Nanobody substitutions at an interface with translation initiation factor IF-1

The target was translation initiation factor IF-1: MAKRRKKRNKTKEHSGSEKEETLVLNGVVTECLPQTKFRVELETGQEIIAYNAGRLNKYRIKIILGDKVQVEMSLYDLTKGRIIRREK

The starting nanobody, numbered sequentially along its chain like the target, was: QVQLQESGGGLVQPGGSLRLSCAASGFTFSDSIMYWVRQAPEKGLEWVSNIWPSGTEKNYKDSVKGRFTVSRDNAKNTLYLQMNSLKPEDAAQYYCATRAKDGGENRLYRGQGTQVTVSS

Computed backbone of the complex, before any changes:
């Protein structure tokens, strides 16, 4: 009775329901830091450390000083952010 | 415990005005940056405005500049949002929020929200 592949479907589905709530803010890159991190001044007037999203890395989108960016921040840790889009 | 209670939402016509209030407790309100965020159906949370502890530094999302005014009364632990010239795109659940370290990291705490509906 190897129909525990029904359990495979159950176990695979749990990850889809755990999406963390986030807040997206605009900002400007004020410094490029080591390890592909960036200092970003948010439109709130606050500064954070952000990193590239995997999608930006996949398409080899370069982030440089002065770029306008969108930063996704977890509501559970507002000290860090993920750059999800570069504005032109 | 951070506690935030929004009020003042309602139904208005385009071009109308509403004043939102947020009663705060369980943290040192006068030392905290306060935020207004909103959420429309099928959209993520959107930052609207924030105000720094002294009340003199205020920031606004570009689409609400000149129409919305954030203010605070530190003696009453109350945050306000005056919304003028309301547009259909302003319709959302509005939350006041703060960053506090109580109970963990620098996370965002928000209240239950108050509904703003703009109909023509």
């Amino acid at each position: 009775m190897a129909k525990r592949r029904k359990k495979r479907n159950k176990t695979k589905e749990h990850s889809g329901s755990e999406k963390e709530e986030t807040l997206v803010l605009n900002g400007v890159v004020t410094e490029c830091l080591p390890q592909t991190k960036f200092r970003v001044e948010l439109e709130t007037g606050q500064e954070i450390i952000a990193y590239n999203a995997g999608r930006l890395n996949k398409y080899r989108i370069k982030i440089i000083l002065g770029d306008k960016v969108q930063v996704e921040m977890s509501l559970y840790d507002l000290t860090k952010g993920r750059i999800i889009r570069r504005e032109k | 415990q951070v506690q935030l209670q929004e009020s003042g939402g309602g139904l208005v016509q385009p071009g109308g005005s509403l004043r939102l209030s947020c009663a705060a407790s369980g943290f040192t309100f006068s030392d905290s940056i306060m935020y207004w965020v909103r959420q429309a159906p099928e959209k993520g949370l959107e930052w609207v405005s924030n105000i720094w502890p002294s009340g003199t530094e205020k920031n606004y999302k570009d689409s609400v500049k000149g129409r919305f005014t954030v203010s605070r009364d530190n003696a009453k632990n109350t945050l306000y949002l005056q919304m003028n010239s309301l547009k259909p795109e302003d319709a959302a659940q509005y939350y006041c929020a703060t960053r506090a370290k109580d109970g963990g990291e620098n996370r965002l705490y928000r209240g239950q929200g108050t509904q703003v509906t703009v109909s023509s």

All structures and outcomes were computed rather than measured, so each verdict reflects a modelled complex and no experiment.

The first step, Asn59→Gln/Leu108→Ile in the nanobody, was predicted to bind more weakly than the start. In CDR2, Gln59 lay against target Thr44 as asparagine had. In CDR3, Ile108 touched the target from Leu75 through Leu78 but lacked leucine's backbone hydrogen bond to Leu75. Nearby, binder Asn106 lost its hold on target Leu78 and Thr79, and binder Arg107 left target Tyr76. A β-branched side chain may have disturbed the loop's backbone pairing, although the two substitutions were not separated.

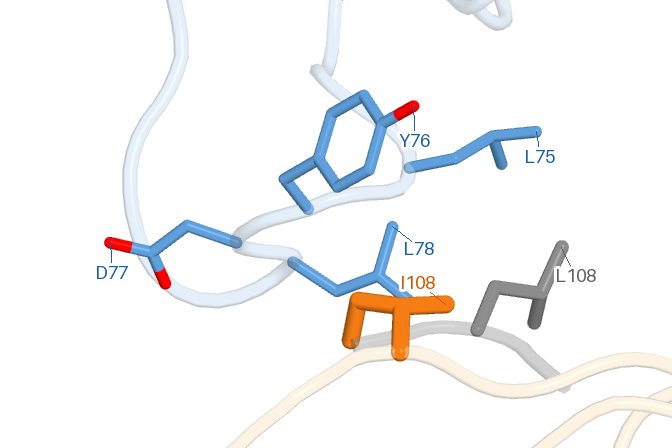
Leu108→Ile, with the old side chain gray, the new one orange and target Leu75, Tyr76, Asp77 and Leu78 blue. The close-ups each come from a single predicted structure, whose polar contacts are dashed; the description keeps to bonds found in a majority of the models.

Asn50→Thr, also made on the starting design, weakened predicted binding sharply. Asn50 in CDR2 had rested on target Thr44 and hydrogen-bonded to its backbone, whereas the variant could not be placed reliably. Threonine's shorter polar side chain probably could not reach that backbone.

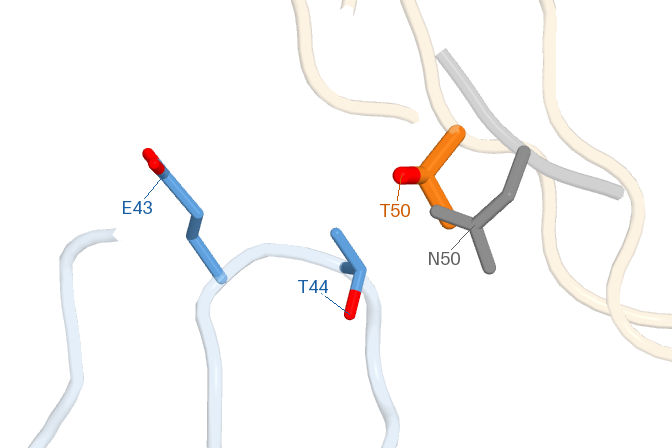
Asn50→Thr beside target Glu43 and Thr44.

With Asn106→Phe/Arg107→Gln, the nanobody was expected to bind far more weakly. In CDR3, Asn106 had paired backbone to backbone with target Leu78 and touched Thr79, while Arg107 lay against target Tyr76. No dependable complex emerged to show which substitution did the damage.

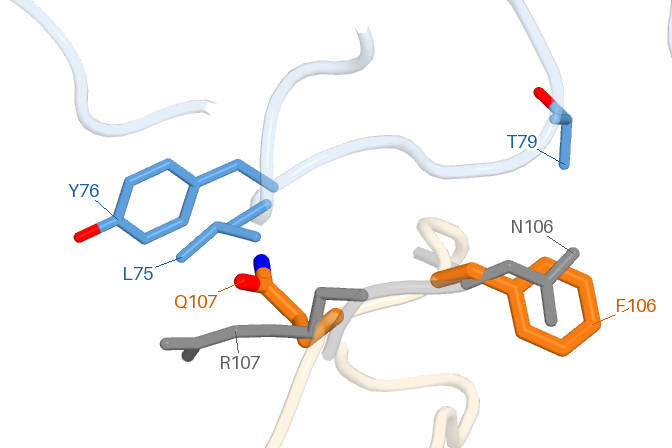
Asn106→Phe/Arg107→Gln laid onto the earlier pose, with target Leu75, Tyr76 and Thr79.

Tyr35→Phe/Glu57→Arg was predicted to bind more tightly and became the current lead. Without the hydroxyl, position 35 in CDR1 gave up its hydrogen bond to target Gln46, but the ring packed against both Thr44 and Gln46. In CDR2, Glu57 had made no lasting contact, while Arg57 hydrogen-bonded to the backbone of target Gly45. Arginine's long reach and donor groups suit an exposed carbonyl, though neither substitution could be credited alone.

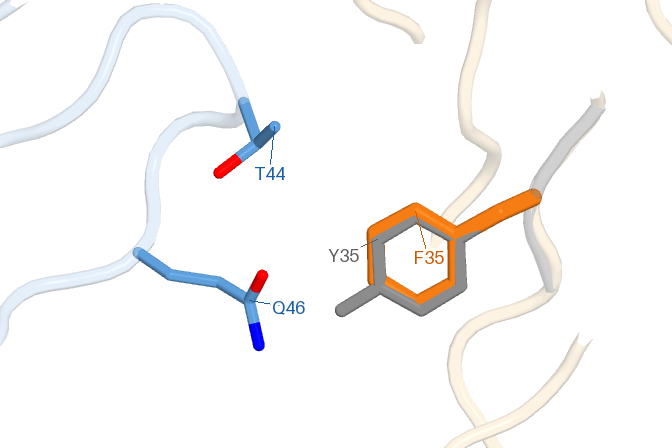
Tyr35→Phe near target Thr44 and Gln46, with the old binder laid onto the new pose.

Trp52→Leu gave much weaker predicted binding than the current lead. The CDR2 tryptophan had covered target Gly45 and Gln46, and the leucine variant found no convincing placement. A flat indole can lie over the backbone that glycine leaves exposed, which a smaller, branched side chain may do poorly.

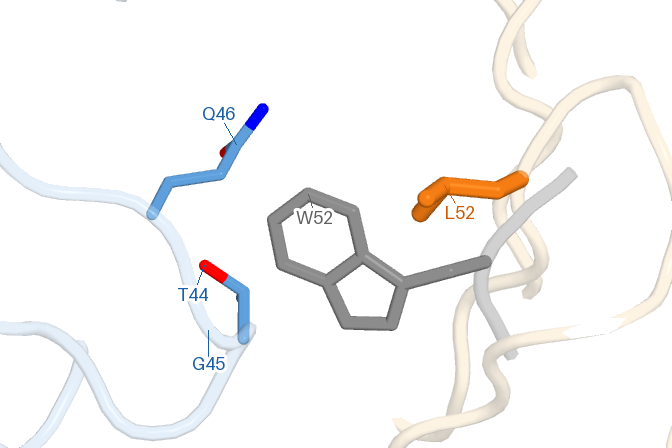
Trp52→Leu with target Thr44, Gly45 and Gln46.

Asn106→Met tightened predicted binding and was carried forward. The backbone hydrogen bond to target Leu78 survived, while the contact with Thr79 disappeared. Elsewhere, framework Trp47 gained packing against target Leu23, and binder Arg99 traded its contact with target Leu78 for a hydrogen bond to Gln46. Methionine made no new contact itself, so the benefit may have been indirect.

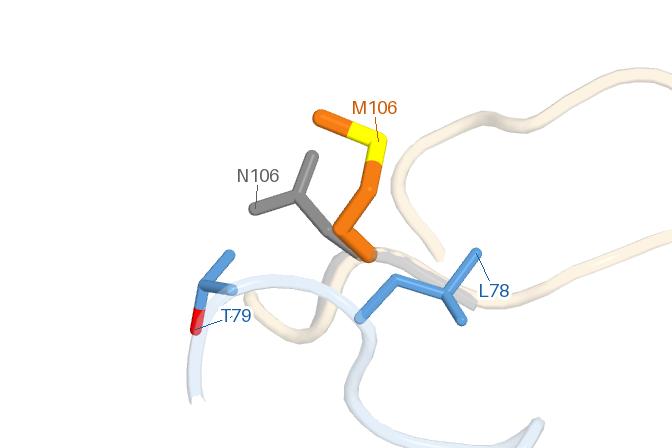
Asn106→Met beside target Leu78 and Thr79.

The Arg107→Val variant was computed to bind more weakly. Valine still met target Tyr76, and binder Met106 gained packing against target Leu78, but binder Arg99 lost its hydrogen bond to target Gln46. Arginine's long, cationic side chain may suit the aromatic ring better, though the contacts did not settle the cause.

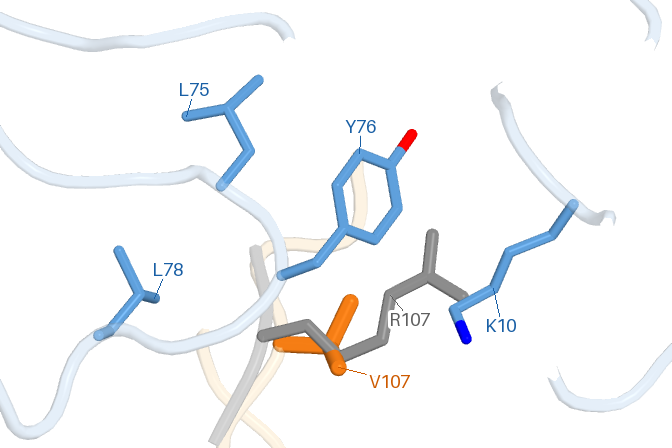
Arg107→Val with target Lys10, Leu75, Tyr76 and Leu78, the old binder laid onto the new pose.

Trp52→Glu/Arg107→Ile was also predicted to bind more weakly. In the current lead, Trp52 covered target Gly45 and Gln46 and hydrogen-bonded to the Thr44 backbone; Glu52 held no steady contact. Ile107 stayed on target Tyr76, but the nanobody shifted and its Phe35 left target Gln46. Losing the indole plausibly contributed, although it was unclear why the penalty was milder than with Leu52.

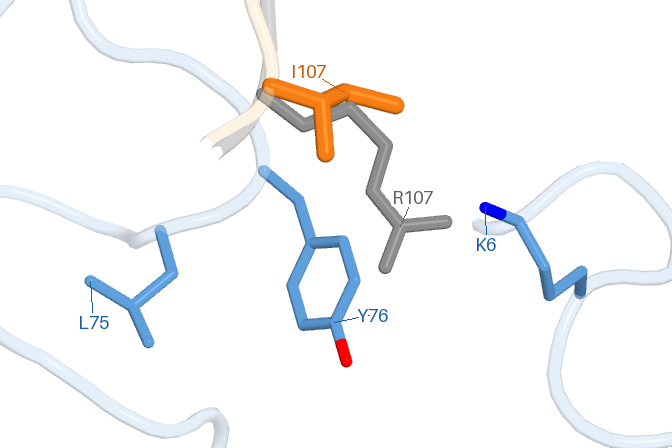
Arg107→Ile with target Lys6, Leu75 and Tyr76, the old binder laid onto the new pose.

For Asn59→Leu/Arg107→Tyr, modelled binding fell steeply. The original side chains had touched target Thr44 and Tyr76, respectively. The variant's position was too uncertain to reveal new contacts or to divide the blame.

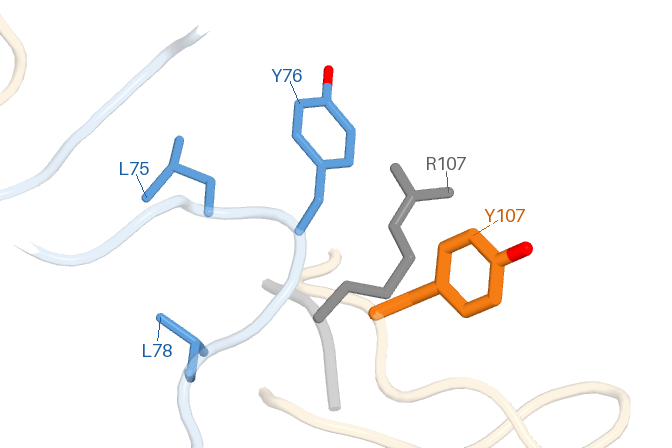
Arg107→Tyr laid onto the earlier pose, near target Leu75, Tyr76 and Leu78.

The next step, Asn50→Thr/Met106→Pro, was expected to bind far more weakly and yielded no reliable complex. Proline lacks an amide hydrogen and constrains the chain, so it could have disrupted Met106's backbone pairing with target Leu78. However, replacing Asn50, the partner of target Thr44, had been very costly alone, leaving proline's share unknown.

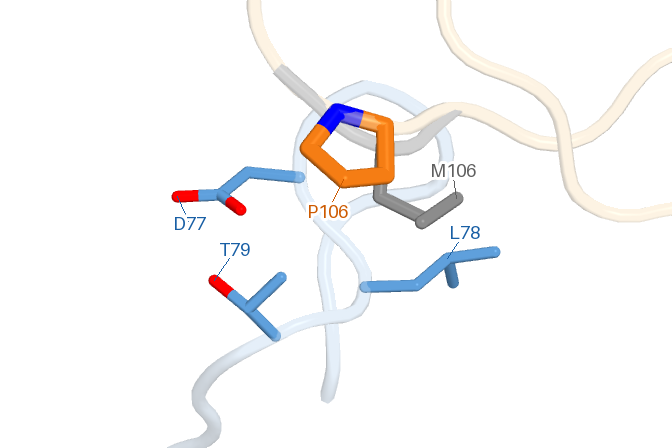
Met106→Pro laid onto the earlier pose, near target Asp77, Leu78 and Thr79.

Asn59→Tyr left predicted binding about the same and was not kept. The ring retained asparagine's contact with target Thr44 and extended to Gly45. There appeared to be room for a larger side chain here, but little reward for filling it.

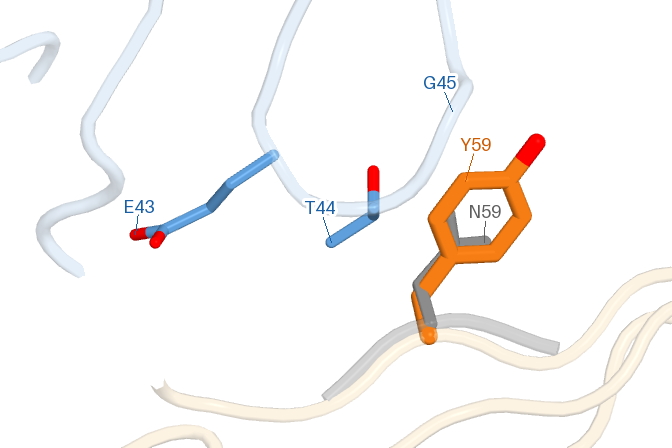
Asn59→Tyr beside target Glu43, Thr44 and Gly45.

Arg57→Thr/Arg107→Asn made the nanobody bind much more weakly in the prediction. The arginines had reached the backbone of target Gly45 and the side of Tyr76, respectively, and without them no trustworthy arrangement was found. Shorter reach could explain this, as could the loss of positive charge near a site bearing acidic residues.

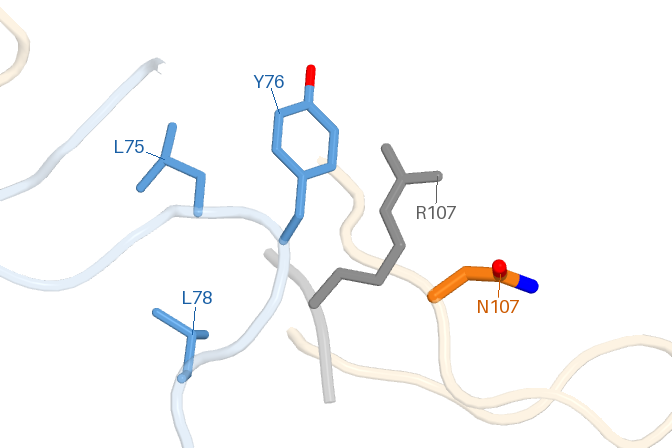
Arg107→Asn laid onto the earlier pose, near target Leu75, Tyr76 and Leu78.

Combining Asn50→Thr/Asn59→Tyr gave far weaker computed binding. Both asparagines had contacted target Thr44, and the variant had no well-defined position. Since Tyr59 alone had been neutral, the loss pointed to Thr50.

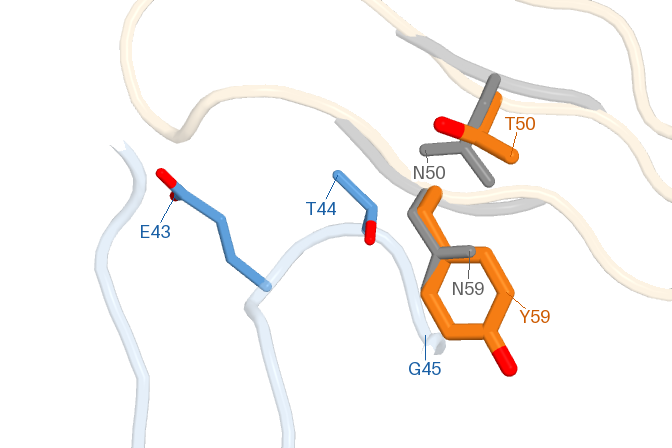
Asn50→Thr/Asn59→Tyr with target Glu43, Thr44 and Gly45.

Asn50→Thr/Arg99→Asn was likewise predicted to bind far more weakly. Besides the residue bonding to target Thr44, it replaced a CDR3 arginine that packed against and hydrogen-bonded to target Gln46. With no credible complex, any effect of Asn99 could not be distinguished from that of Thr50.

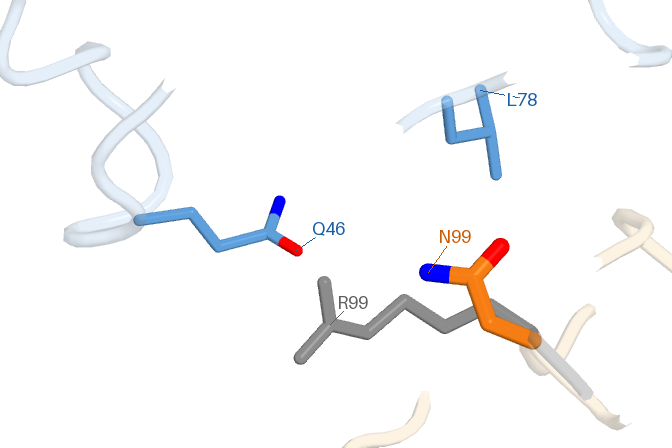
Arg99→Asn laid onto the earlier pose, near target Gln46 and Leu78.

Asn50→Thr alone, now made on the current lead, again caused a large drop in predicted binding. The nanobody's placement became uncertain, just as it had in the starting background. Gains elsewhere evidently could not make up for asparagine's fit against target Thr44 and its backbone.

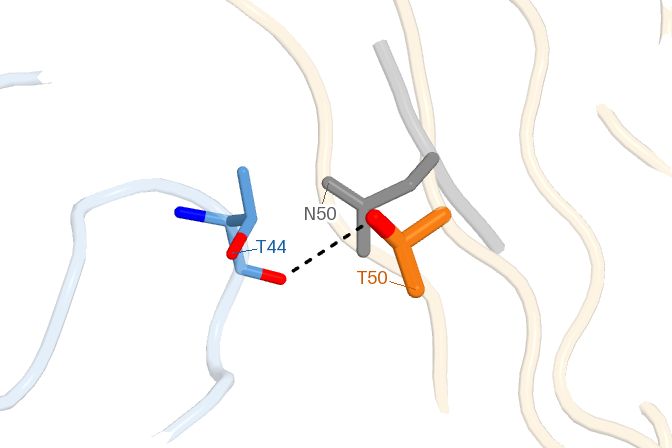
Asn50→Thr beside target Thr44.

Phe35→Tyr/Glu105→Arg was computed to bind more tightly and became the current lead. The restored hydroxyl renewed the hydrogen bond to target Gln46. In CDR3, Glu105 had held a negative charge close to target Asp77, whereas Arg105 packed against that residue. Binder Arg99 returned to target Leu78 and gave up its bond to Gln46, and binder Trp52 lost its bond to the target Thr44 backbone. Relief of charge repulsion was a plausible reason for the gain, but the tyrosine may also have contributed.

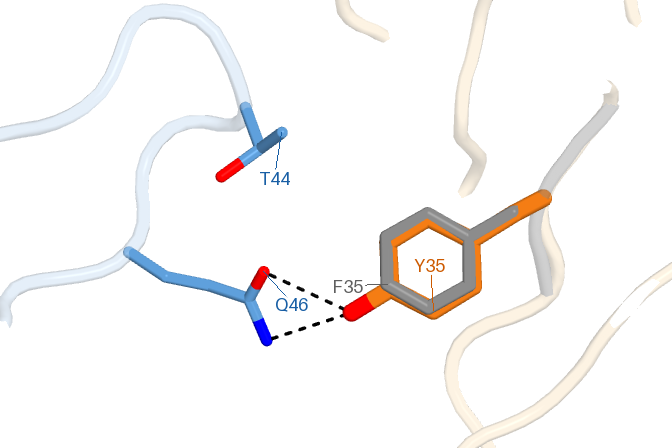
Phe35→Tyr with target Thr44 and Gln46.

With Tyr35→Arg/Arg105→Ser, predicted binding was far weaker. The nanobody adopted a different pose, in which these positions no longer met target Gln46 and Asp77. Arg35 instead hydrogen-bonded to the backbone of target Leu65 and Gly66 and formed a salt bridge with Asp67, while Ser105 only grazed target Lys62. These attractive-looking polar contacts apparently did not compensate for the original fit.

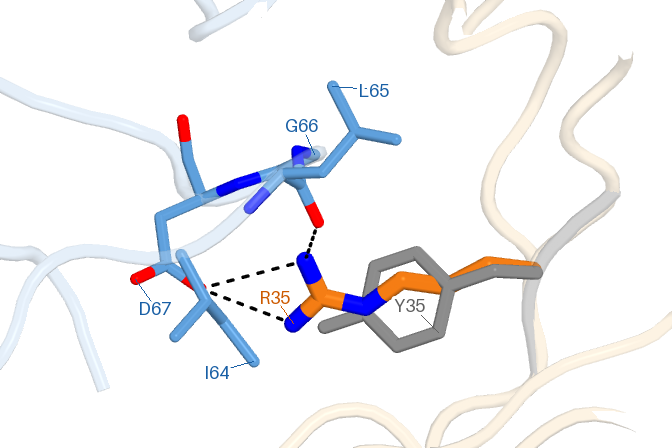
Tyr35→Arg with target Ile64, Leu65, Gly66 and Asp67, the old binder laid onto the new pose.

Asn59→His made no appreciable difference to predicted binding, and the current lead stood. Histidine kept the contact with target Thr44, reached Gly45 and hydrogen-bonded to the Glu43 backbone. Binder Trp52 gained packing against target Thr44, while binder Ile33 lost target Gln46. As with tyrosine, added contacts at position 59 brought no net benefit.

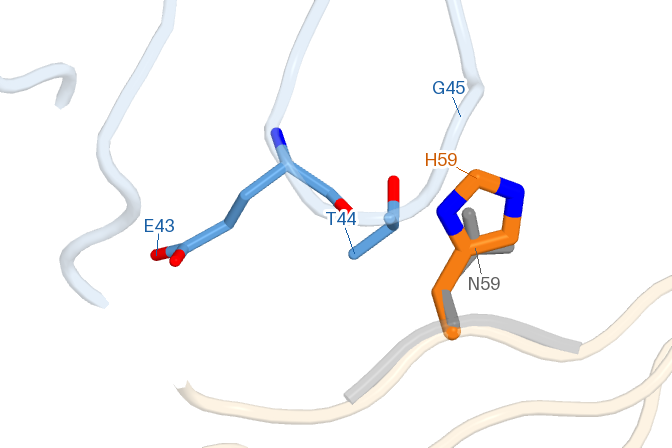
Asn59→His beside target Glu43, Thr44 and Gly45.

Ile33→Arg was expected to bind more weakly. The CDR1 isoleucine had packed against target Gln46, which arginine scarcely brushed, and binder Trp52 lost its contact with the same residue. A compact hydrophobic side chain probably supported this patch better than a flexible, charged one.

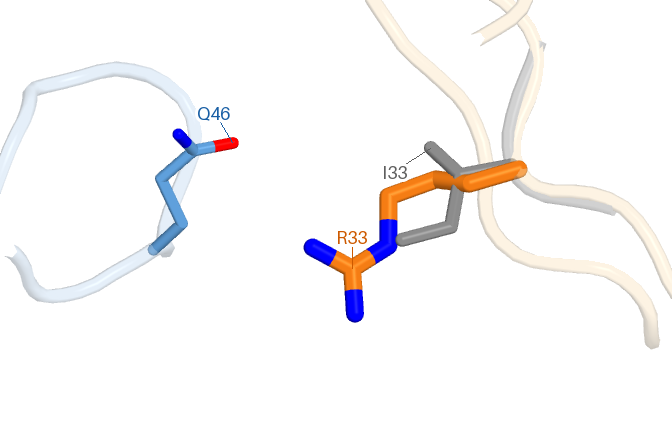
Ile33→Arg near target Gln46, with the old binder laid onto the new pose.

The best design carried Glu57→Arg/Glu105→Arg/Asn106→Met, with position 35 back at tyrosine. It was predicted to bind far more tightly than the start, through a confidently modelled interface.

Its sequence was: QVQLQESGGGLVQPGGSLRLSCAASGFTFSDSIMYWVRQAPEKGLEWVSNIWPSGTRKNYKDSVKGRFTVSRDNAKNTLYLQMNSLKPEDAAQYYCATRAKDGGRMRLYRGQGTQVTVSS

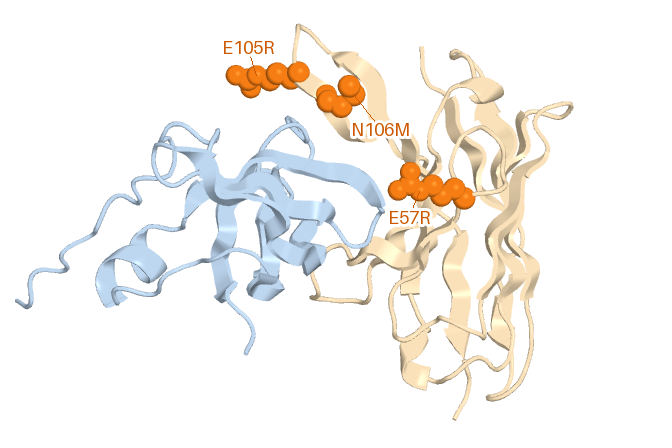
The whole final complex, with the target pale blue, the binder pale orange and the side chains that differ from the start as orange spheres.

Overall, the predictions favored a binder that engaged two stretches of the target, often through their backbone. At target Glu43 to Gln46, they favored Asn50 for its bond to the Thr44 backbone, a broad aromatic Trp52 over Gly45 and Gln46, and a compact hydrophobic Ile33. Binder Tyr35 and Arg57 supplied further hydrogen bonds, although neither was tested alone, and position 59 accepted asparagine, tyrosine or histidine about equally.

At target Leu75 to Leu78, the favored CDR3 paired its backbone with the target through Met106 and Leu108, laid Arg107 against Tyr76, and faced Asp77 with Arg105 in place of an acid. In the framework, which was never varied, the hydrophobic Leu45 and Trp47 between them covered target Leu23, Leu25 and Leu75, and Arg110 formed a salt bridge with target Glu21.

The clearest things to avoid were threonine at binder position 50 and leucine at 52, followed by arginine at 33 and valine at 107. Every variant that replaced Arg107 fared worse, though most carried a second substitution. New contacts were not enough in themselves, and the predictions disfavored those that came at the expense of the backbone pairing or the overall pose.